Interviewer: The target is a Pseudomonas protein annotated as a sugar ABC transporter ATPase, possibly just one domain of it. The binder is a 63-residue minibinder.

The target sequence: MSDSIHWFVVTCPSDEQAHVLGRSLLDWMIERKIVAAQLCPRSGLYLPGDDAQGFDHGIDYCGVQLVQERTVFHAGDCGLEGLACPSCRQVSAADEIVWDEAVDKWFAGQDDATLNCPVCLQAGRLHDWQFLPMPWAFGNLGVGFCNWWPDEVMIQSLLAELGPDTRQVRQHM

The starting binder: MIEKFIKYLEEGNYKEIYKNLEKLFKELVEEYGIKTSFDPKYAQPKQYLNFLLRIYYRYILKQ

Predicted starting complex, target first:
Amino acid sequence: MSDSIHWFVVTCPSDEQAHVLGRSLLDWMIERKIVAAQLCPRSGLYLPGDDAQGFDHGIDYCGVQLVQERTVFHAGDCGLEGLACPSCRQVSAADEIVWDEAVDKWFAGQDDATLNCPVCLQAGRLHDWQFLPMPWAFGNLGVGFCNWWPDEVMIQSLLAELGPDTRQVRQHM
Amino acid sequence: MIEKFIKYLEEGNYKEIYKNLEKLFKELVEEYGIKTSFDPKYAQPKQYLNFLLRIYYRYILKQ
């Protein structure tokens, strides 16, 4: 039995803005009966609502997880193999580039933490680098569909509500 | 610690879970051979708890 979360991640300018946007999205989902209004006390998830589609009814850990704090959204059990530079697009192997110092700085509160490309020597902001083979994201708002596979229509609706800078992370446990 | 983790969850004793996050993580990851990019130093306590709950539902509850 697999365990996965499909994350929609936003980097809001402040945690207060992340709380506002997260509540707005949650209210939107509740009104459309995508999720139930109350958290399940055992799982901490907003369970699928009456009109929800795209989830496995046989999986108990199923619902929406809301994250409204600075978080590294990693790819789970998919190992980090490389990073693509946002300027030159060259891929560096993860063990040939010092990426974790930029993550340390970002998590500590430095929103403009950068990573230097070893090929073109340009500095790029951490969240502009592409983590491979599966994307990571760095944000303070995350909406995670736990063991739930939103269809393309739902994905486009979520992107419309969250904005064009929304990142997606497919996190397998 | 795994039996204590299960007991704390059944009792709703989240205070004890939060006091033992690092130990629970290490023991559960080792016990079930979990490969992950999750890094506790980049996790707020609630994210840590959520990760432990995923282990519980995936490996302990055996859905």

What does the site look like?

Designer: It spans the target's N-terminus, several strands and loops, and a helix bearing V103, D104 and F107. Acidic residues such as D3, D60 and E69 mix with hydrophobic ones such as Y61 and M173. The binder meets it mainly through helix 3 and the preceding loop. Every structure and outcome here is computed, not measured.

Interviewer: The first round is G33N, in a binder loop. What does it do to predicted binding?

Designer: It impairs it. Neither residue keeps steady contact with the target, but the pose shifts. The binder's S37 loses its packing on the target's H74 and its hydrogen bonds to the G76 backbone, instead touching G76 and bonding to D77. Glycine may allow a loop shape that asparagine makes less comfortable.

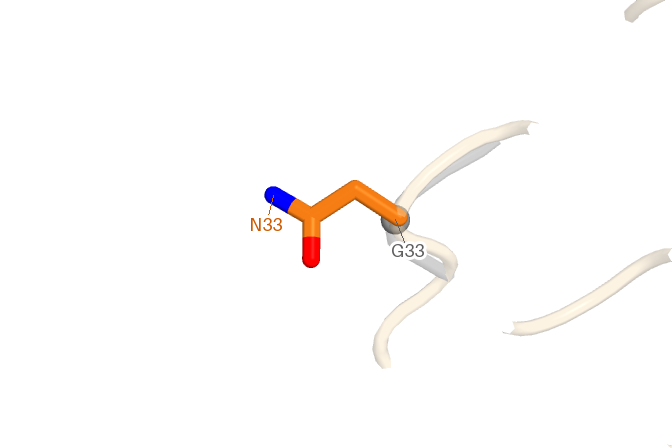
G33N, with no target residue near enough to draw; close-ups show the old side chain in gray, the new in orange and target residues in blue. Throughout, dashed lines are the polar contacts of just the one model drawn; the text follows the consensus of the predictions, so the two can differ.

Interviewer: Is V29I, in helix 2, modelled as tighter or looser than the reference, our best design so far?

Designer: Looser. Neither side chain engages the target steadily. The binder's F38 gains contact with the target's M173, but S37 again gives up H74 and the G76 hydrogen bonds. The extra methyl group may disturb the binder's internal packing.

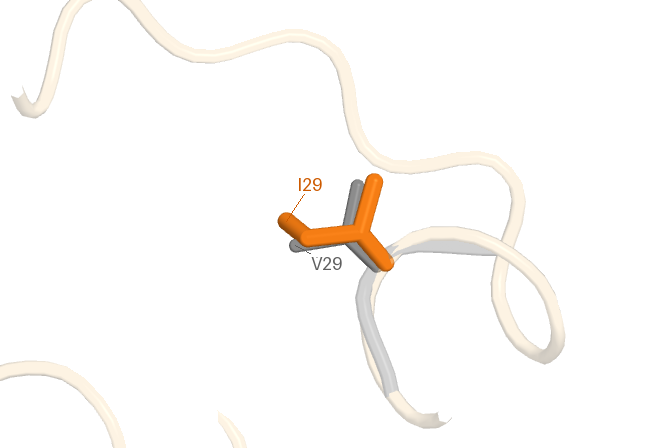
V29I, with no target residue close enough to show.

Interviewer: Is Y57L, in helix 3, a predicted upgrade?

Designer: No, a downgrade. Leucine still lies against the target's D60 and Y61, as tyrosine does, but the pose moves and S37 slips toward D77. I infer that the broad ring seats the helix better than a smaller side chain can.

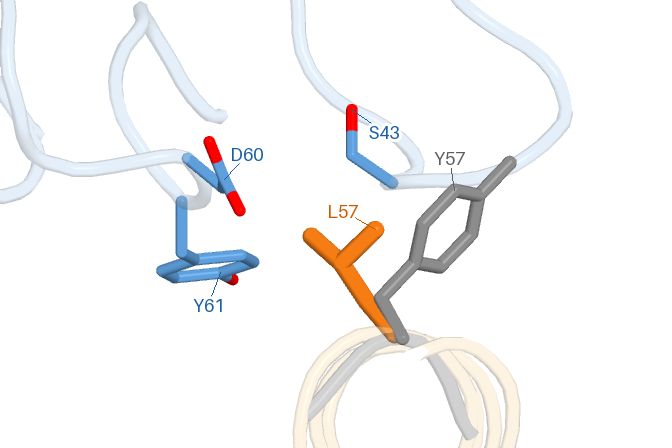
Y57L beside the target's S43, D60 and Y61.

Interviewer: Would Q47N, also in helix 3, be expected to bind any differently?

Designer: Yes, more weakly. Glutamine hydrogen-bonds to the target's E69, whereas asparagine, one carbon shorter, bonds to T71. The pose shifts, with the same S37 rearrangement. Keeping the amide is apparently not enough without the reach.

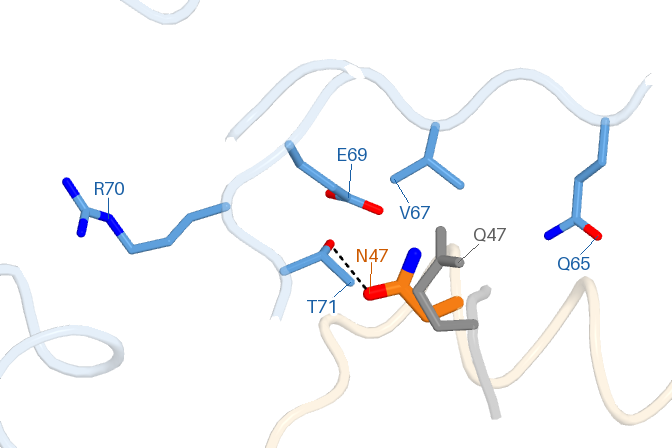
Q47N with the target's Q65, V67, E69, R70 and T71.

Interviewer: Which way does Y14N, in helix 2, move predicted binding?

Designer: Sharply downward, and the model cannot place the binder reliably. Tyrosine only grazes the target's P41 and R42, which hardly explains so large a loss. Its ring may also support the binder's fold.

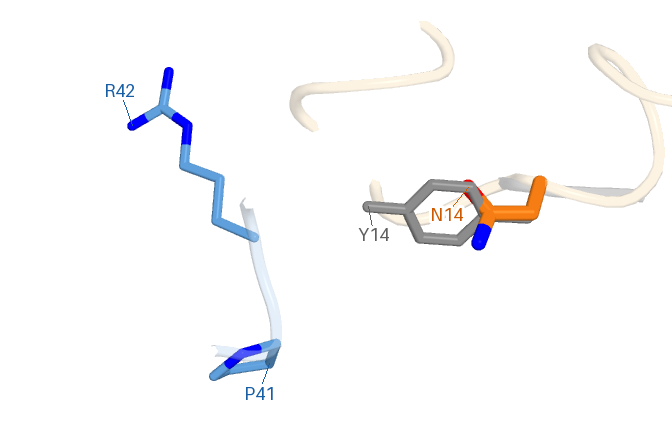
Y14N near the target's P41 and R42.

Interviewer: Briefly, what is the prediction for I55L, in helix 3?

Designer: It impairs binding severely, leaving no trustworthy pose. Isoleucine just brushes the target's M173. Leucine has the same size and similar hydrophobicity, so I suspect the branching matters, perhaps for packing within the binder.

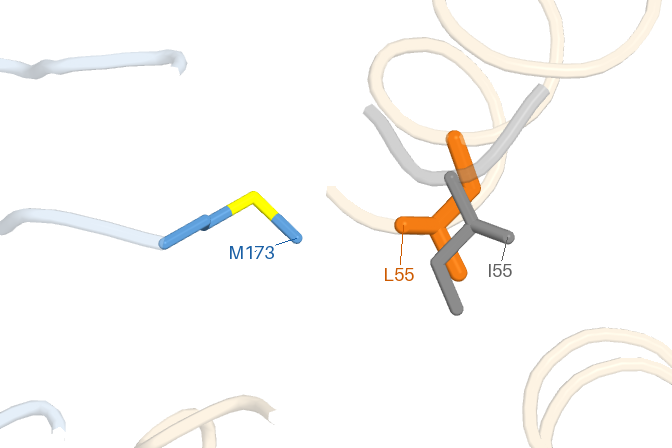
I55L next to the target's M173.

Interviewer: Back at position 47, does Q47D come out tighter or looser?

Designer: Far looser in the prediction, with no dependable pose. Aspartate is as short as asparagine, cannot donate glutamine's hydrogen bond to the target's E69, and would bring a negative charge near that glutamate. Repulsion plausibly adds to the lost reach.

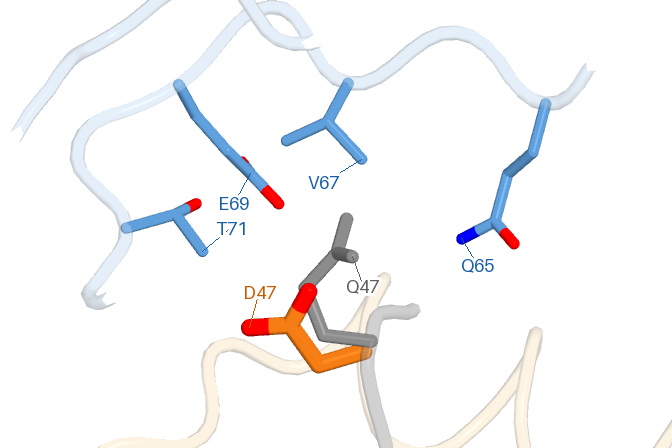
Q47D with the target's Q65, V67, E69 and T71.

Interviewer: Does Y42I, in the loop before helix 3, count as an upgrade?

Designer: No, it is a large predicted downgrade, and the docking becomes uncertain. Tyrosine rests against the target's V72, V103, D104 and F107 and hydrogen-bonds to D104. A ring with a polar tip suits that hydrophobic patch with its acidic edge. Isoleucine offers neither feature, and this round cannot say which matters more.

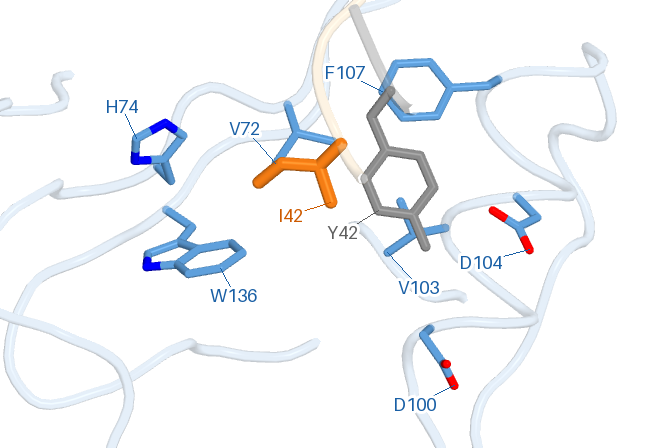
Y42I among the target's V72, H74, D100, V103, D104, F107 and W136.

Interviewer: Would R58F, in helix 3, alter modelled binding?

Designer: Yes, it weakens it. Arginine hydrogen-bonds to the backbone of the target's M1 and lies along M1, S2 and M173. Phenylalanine instead meets D3, I59, Y61 and N147. That new packing seemingly fails to replace a charged hydrogen-bond donor.

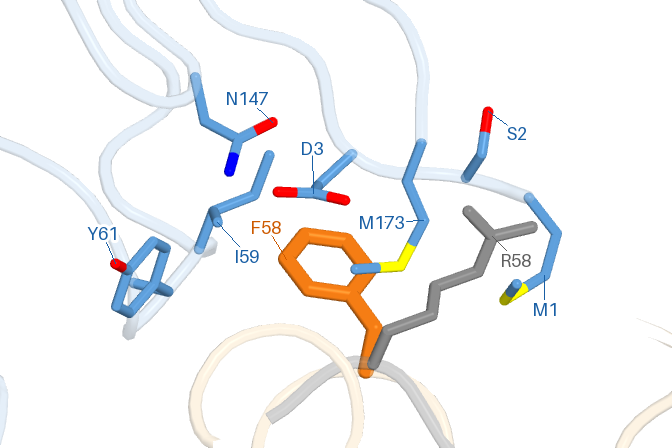
R58F with the target's M1, S2, D3, I59, Y61, N147 and M173.

Interviewer: What direction does the prediction take for K46F, in helix 3?

Designer: Steeply down, with no convincing pose. Lysine makes only glancing contact with the target's E69. Its charge may still complement that acid, where a bulky nonpolar ring would fit poorly, but the contact alone does not account for the drop.

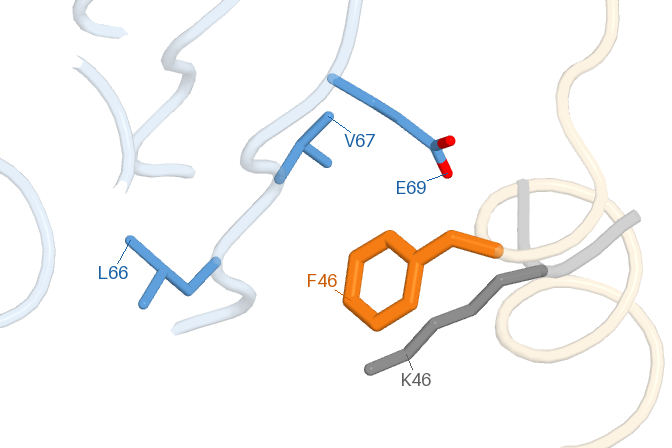
K46F near the target's L66, V67 and E69.

Interviewer: And E31K, in helix 2: what happens to computed binding?

Designer: It improves, so E31K becomes the reference. Neither residue holds a steady target contact, although the binder's R58 gains a hydrogen bond to the backbone of the target's M173. A more positive binder may suit this acidic site, but the contacts do not establish the cause.

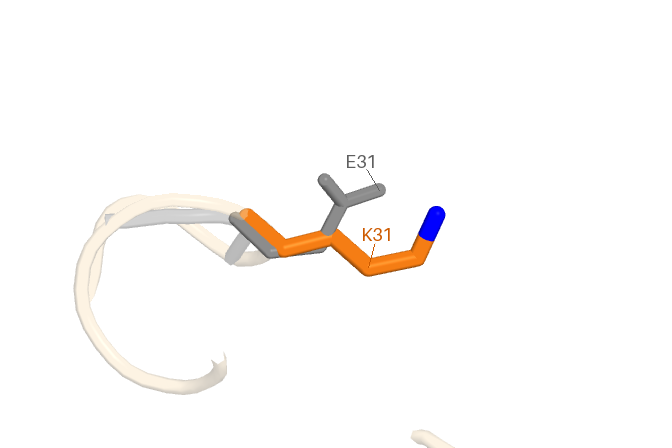
E31K, with no target residue within drawing distance.

Interviewer: Against that reference, is I55S predicted to be tighter or looser?

Designer: Much looser, and no pose is reliable. Small, polar serine gives up the hydrophobic bulk beside the target's M173. Since leucine also fares badly, the position seems to need isoleucine's particular shape, despite its light contact.

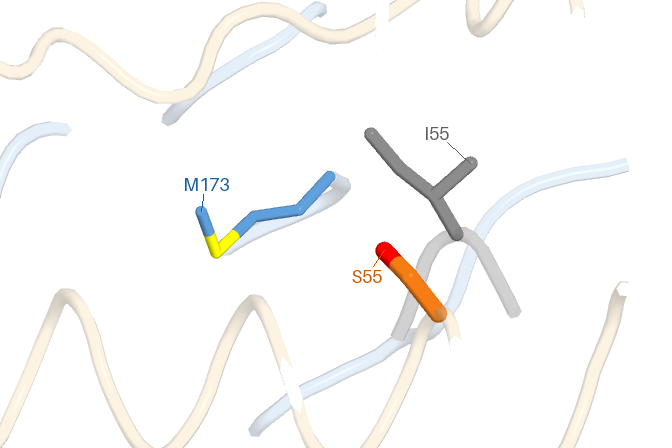
I55S beside the target's M173.

Interviewer: Is Q63E, at the binder's C-terminus, an upgrade?

Designer: No, the prediction makes it a sideways move, and the reference keeps glutamine. Q63 contacts the target's D60 in the starting design, but has no steady partner in the current reference, and neither does glutamate. A loose tail probably tolerates the extra charge.

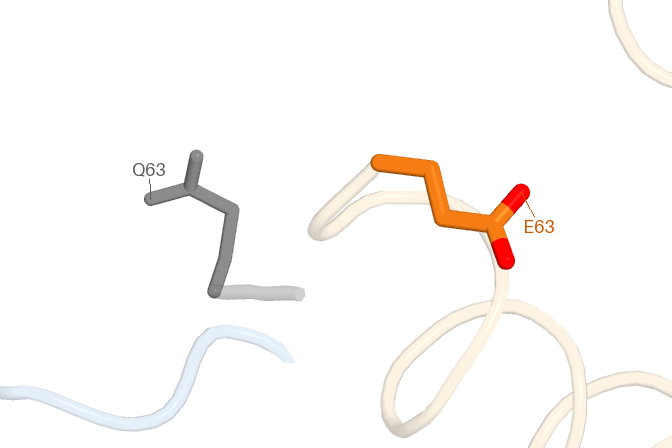
Q63E, with no target residue near enough to appear.

Interviewer: Would R58M be expected to bind differently from the reference?

Designer: Yes, more weakly. Arginine now hydrogen-bonds to the backbones of the target's M1 and M173 and touches S2. Methionine lies against M1, D3 and M173 but makes neither bond. As with phenylalanine, nonpolar contact appears a poor substitute for arginine's polar tip.

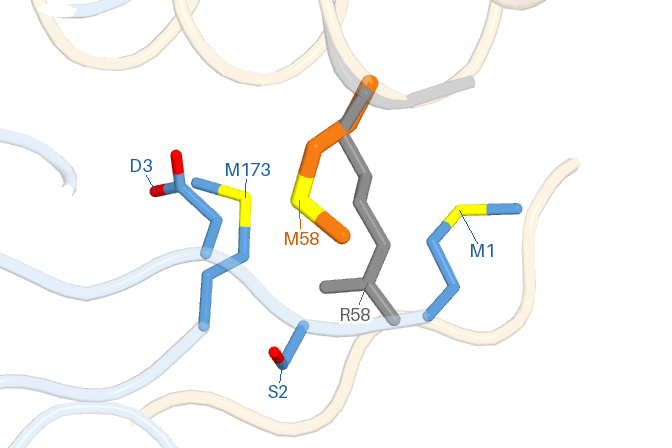
R58M with the target's M1, S2, D3 and M173.

Interviewer: For R54A, in helix 3, which way does modelled binding go?

Designer: Far downward, with no credible placement of the binder. Arginine forms a salt bridge with the target's D3, hydrogen-bonds to Q171, and rests against I5, Y61 and M173. Its long stem and charged end suit that mixed surface, and alanine can supply neither.

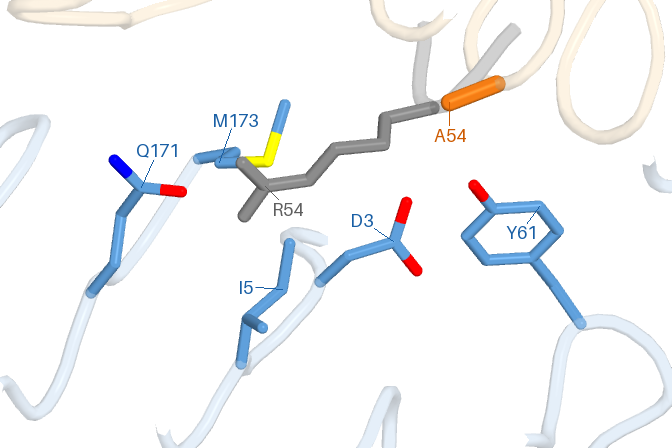
R54A among the target's D3, I5, Y61, Q171 and M173.

Interviewer: What about Q47N again, this time with E31K in place?

Designer: It greatly impairs predicted binding, and this time no reliable pose emerges. In this reference, glutamine touches the target's V67 as well as bonding to E69. Every shortening at this position loses ground, which again points to reach.

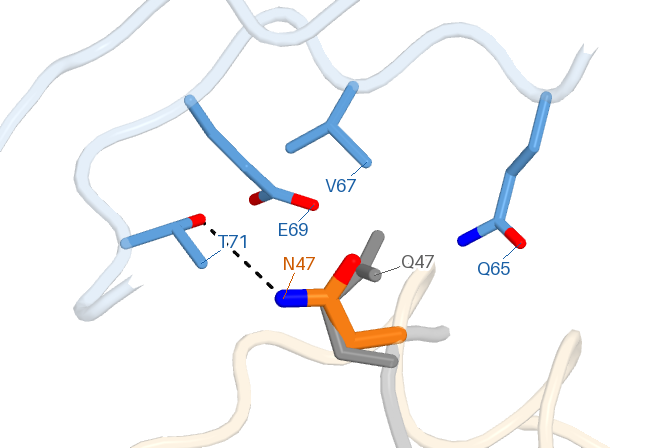
Q47N with the target's Q65, V67, E69 and T71.

Interviewer: Is Y57Q tighter or looser by prediction?

Designer: Far looser. Tyrosine covers the target's S43, D60 and Y61. Glutamine leaves all three for R42, touching it and bonding to its backbone. The pose shifts, and the binder's S37 again loses H74 and the G76 hydrogen bonds. Leucine retains part of the packing and suffers less, which fits a preference for a broad ring here.

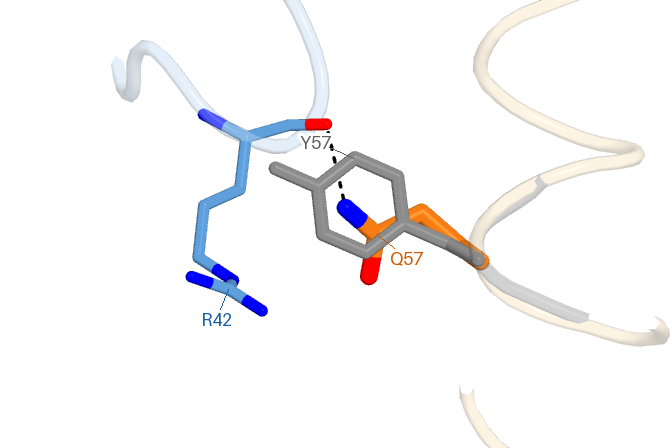
Y57Q beside the target's R42.

Interviewer: Is L53I, in helix 3, an upgrade on the reference?

Designer: Yes, it is a predicted upgrade and is carried forward. Leucine only skims the target's R42, S43 and Y61, while isoleucine settles against S43 and Y61. The binder's L9 also gains contact with R42, and R58 with M173. Branching nearer the backbone probably fits this spot more snugly.

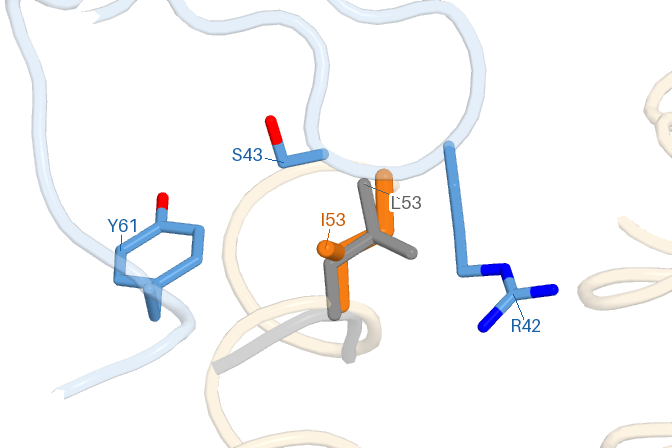
L53I with the target's R42, S43 and Y61.

Interviewer: Which design is best overall?

Designer: E31K+L53I. It is predicted to bind far better than the starting design, and its interface is modelled with confidence.

Its sequence: MIEKFIKYLEEGNYKEIYKNLEKLFKELVEKYGIKTSFDPKYAQPKQYLNFLIRIYYRYILKQ

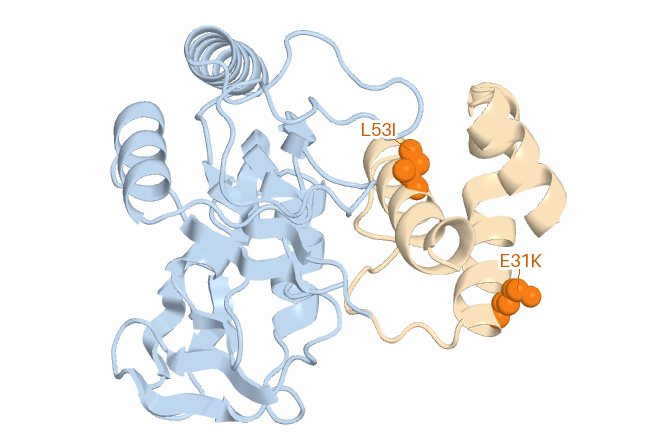
The final complex, with the target in pale blue, the binder in pale orange and the side chains changed from the start as orange spheres.

Interviewer: So what does this target want from a binder?

Designer: In the binder's loop, the predictions favor tyrosine at 42, covering the target's V72, V103 and F107 and bonding to D104. They also favor poses that keep S37 against H74 and bonded to the G76 backbone, though S37 itself is never varied.

Along helix 3, they favor a full-length glutamine at 47 for the target's E69, arginine at 54 for D3 and Q171, and arginine at 58 beside the target's N-terminus and M173. For packing, they prefer isoleucine at 53 against S43 and Y61, isoleucine at 55 by M173, and tyrosine at 57 across S43, D60 and Y61. At the margins and beyond, they favor keeping the binder's Y14, V29, G33 and K46, with lysine at 31.

They argue against shortening the polar side chains that reach the target, placing an acid near E69, trading the interface arginines for nonpolar residues, or removing the tyrosine rings. Even similar side chains are not interchangeable: the predictions favor isoleucine over leucine at both 53 and 55.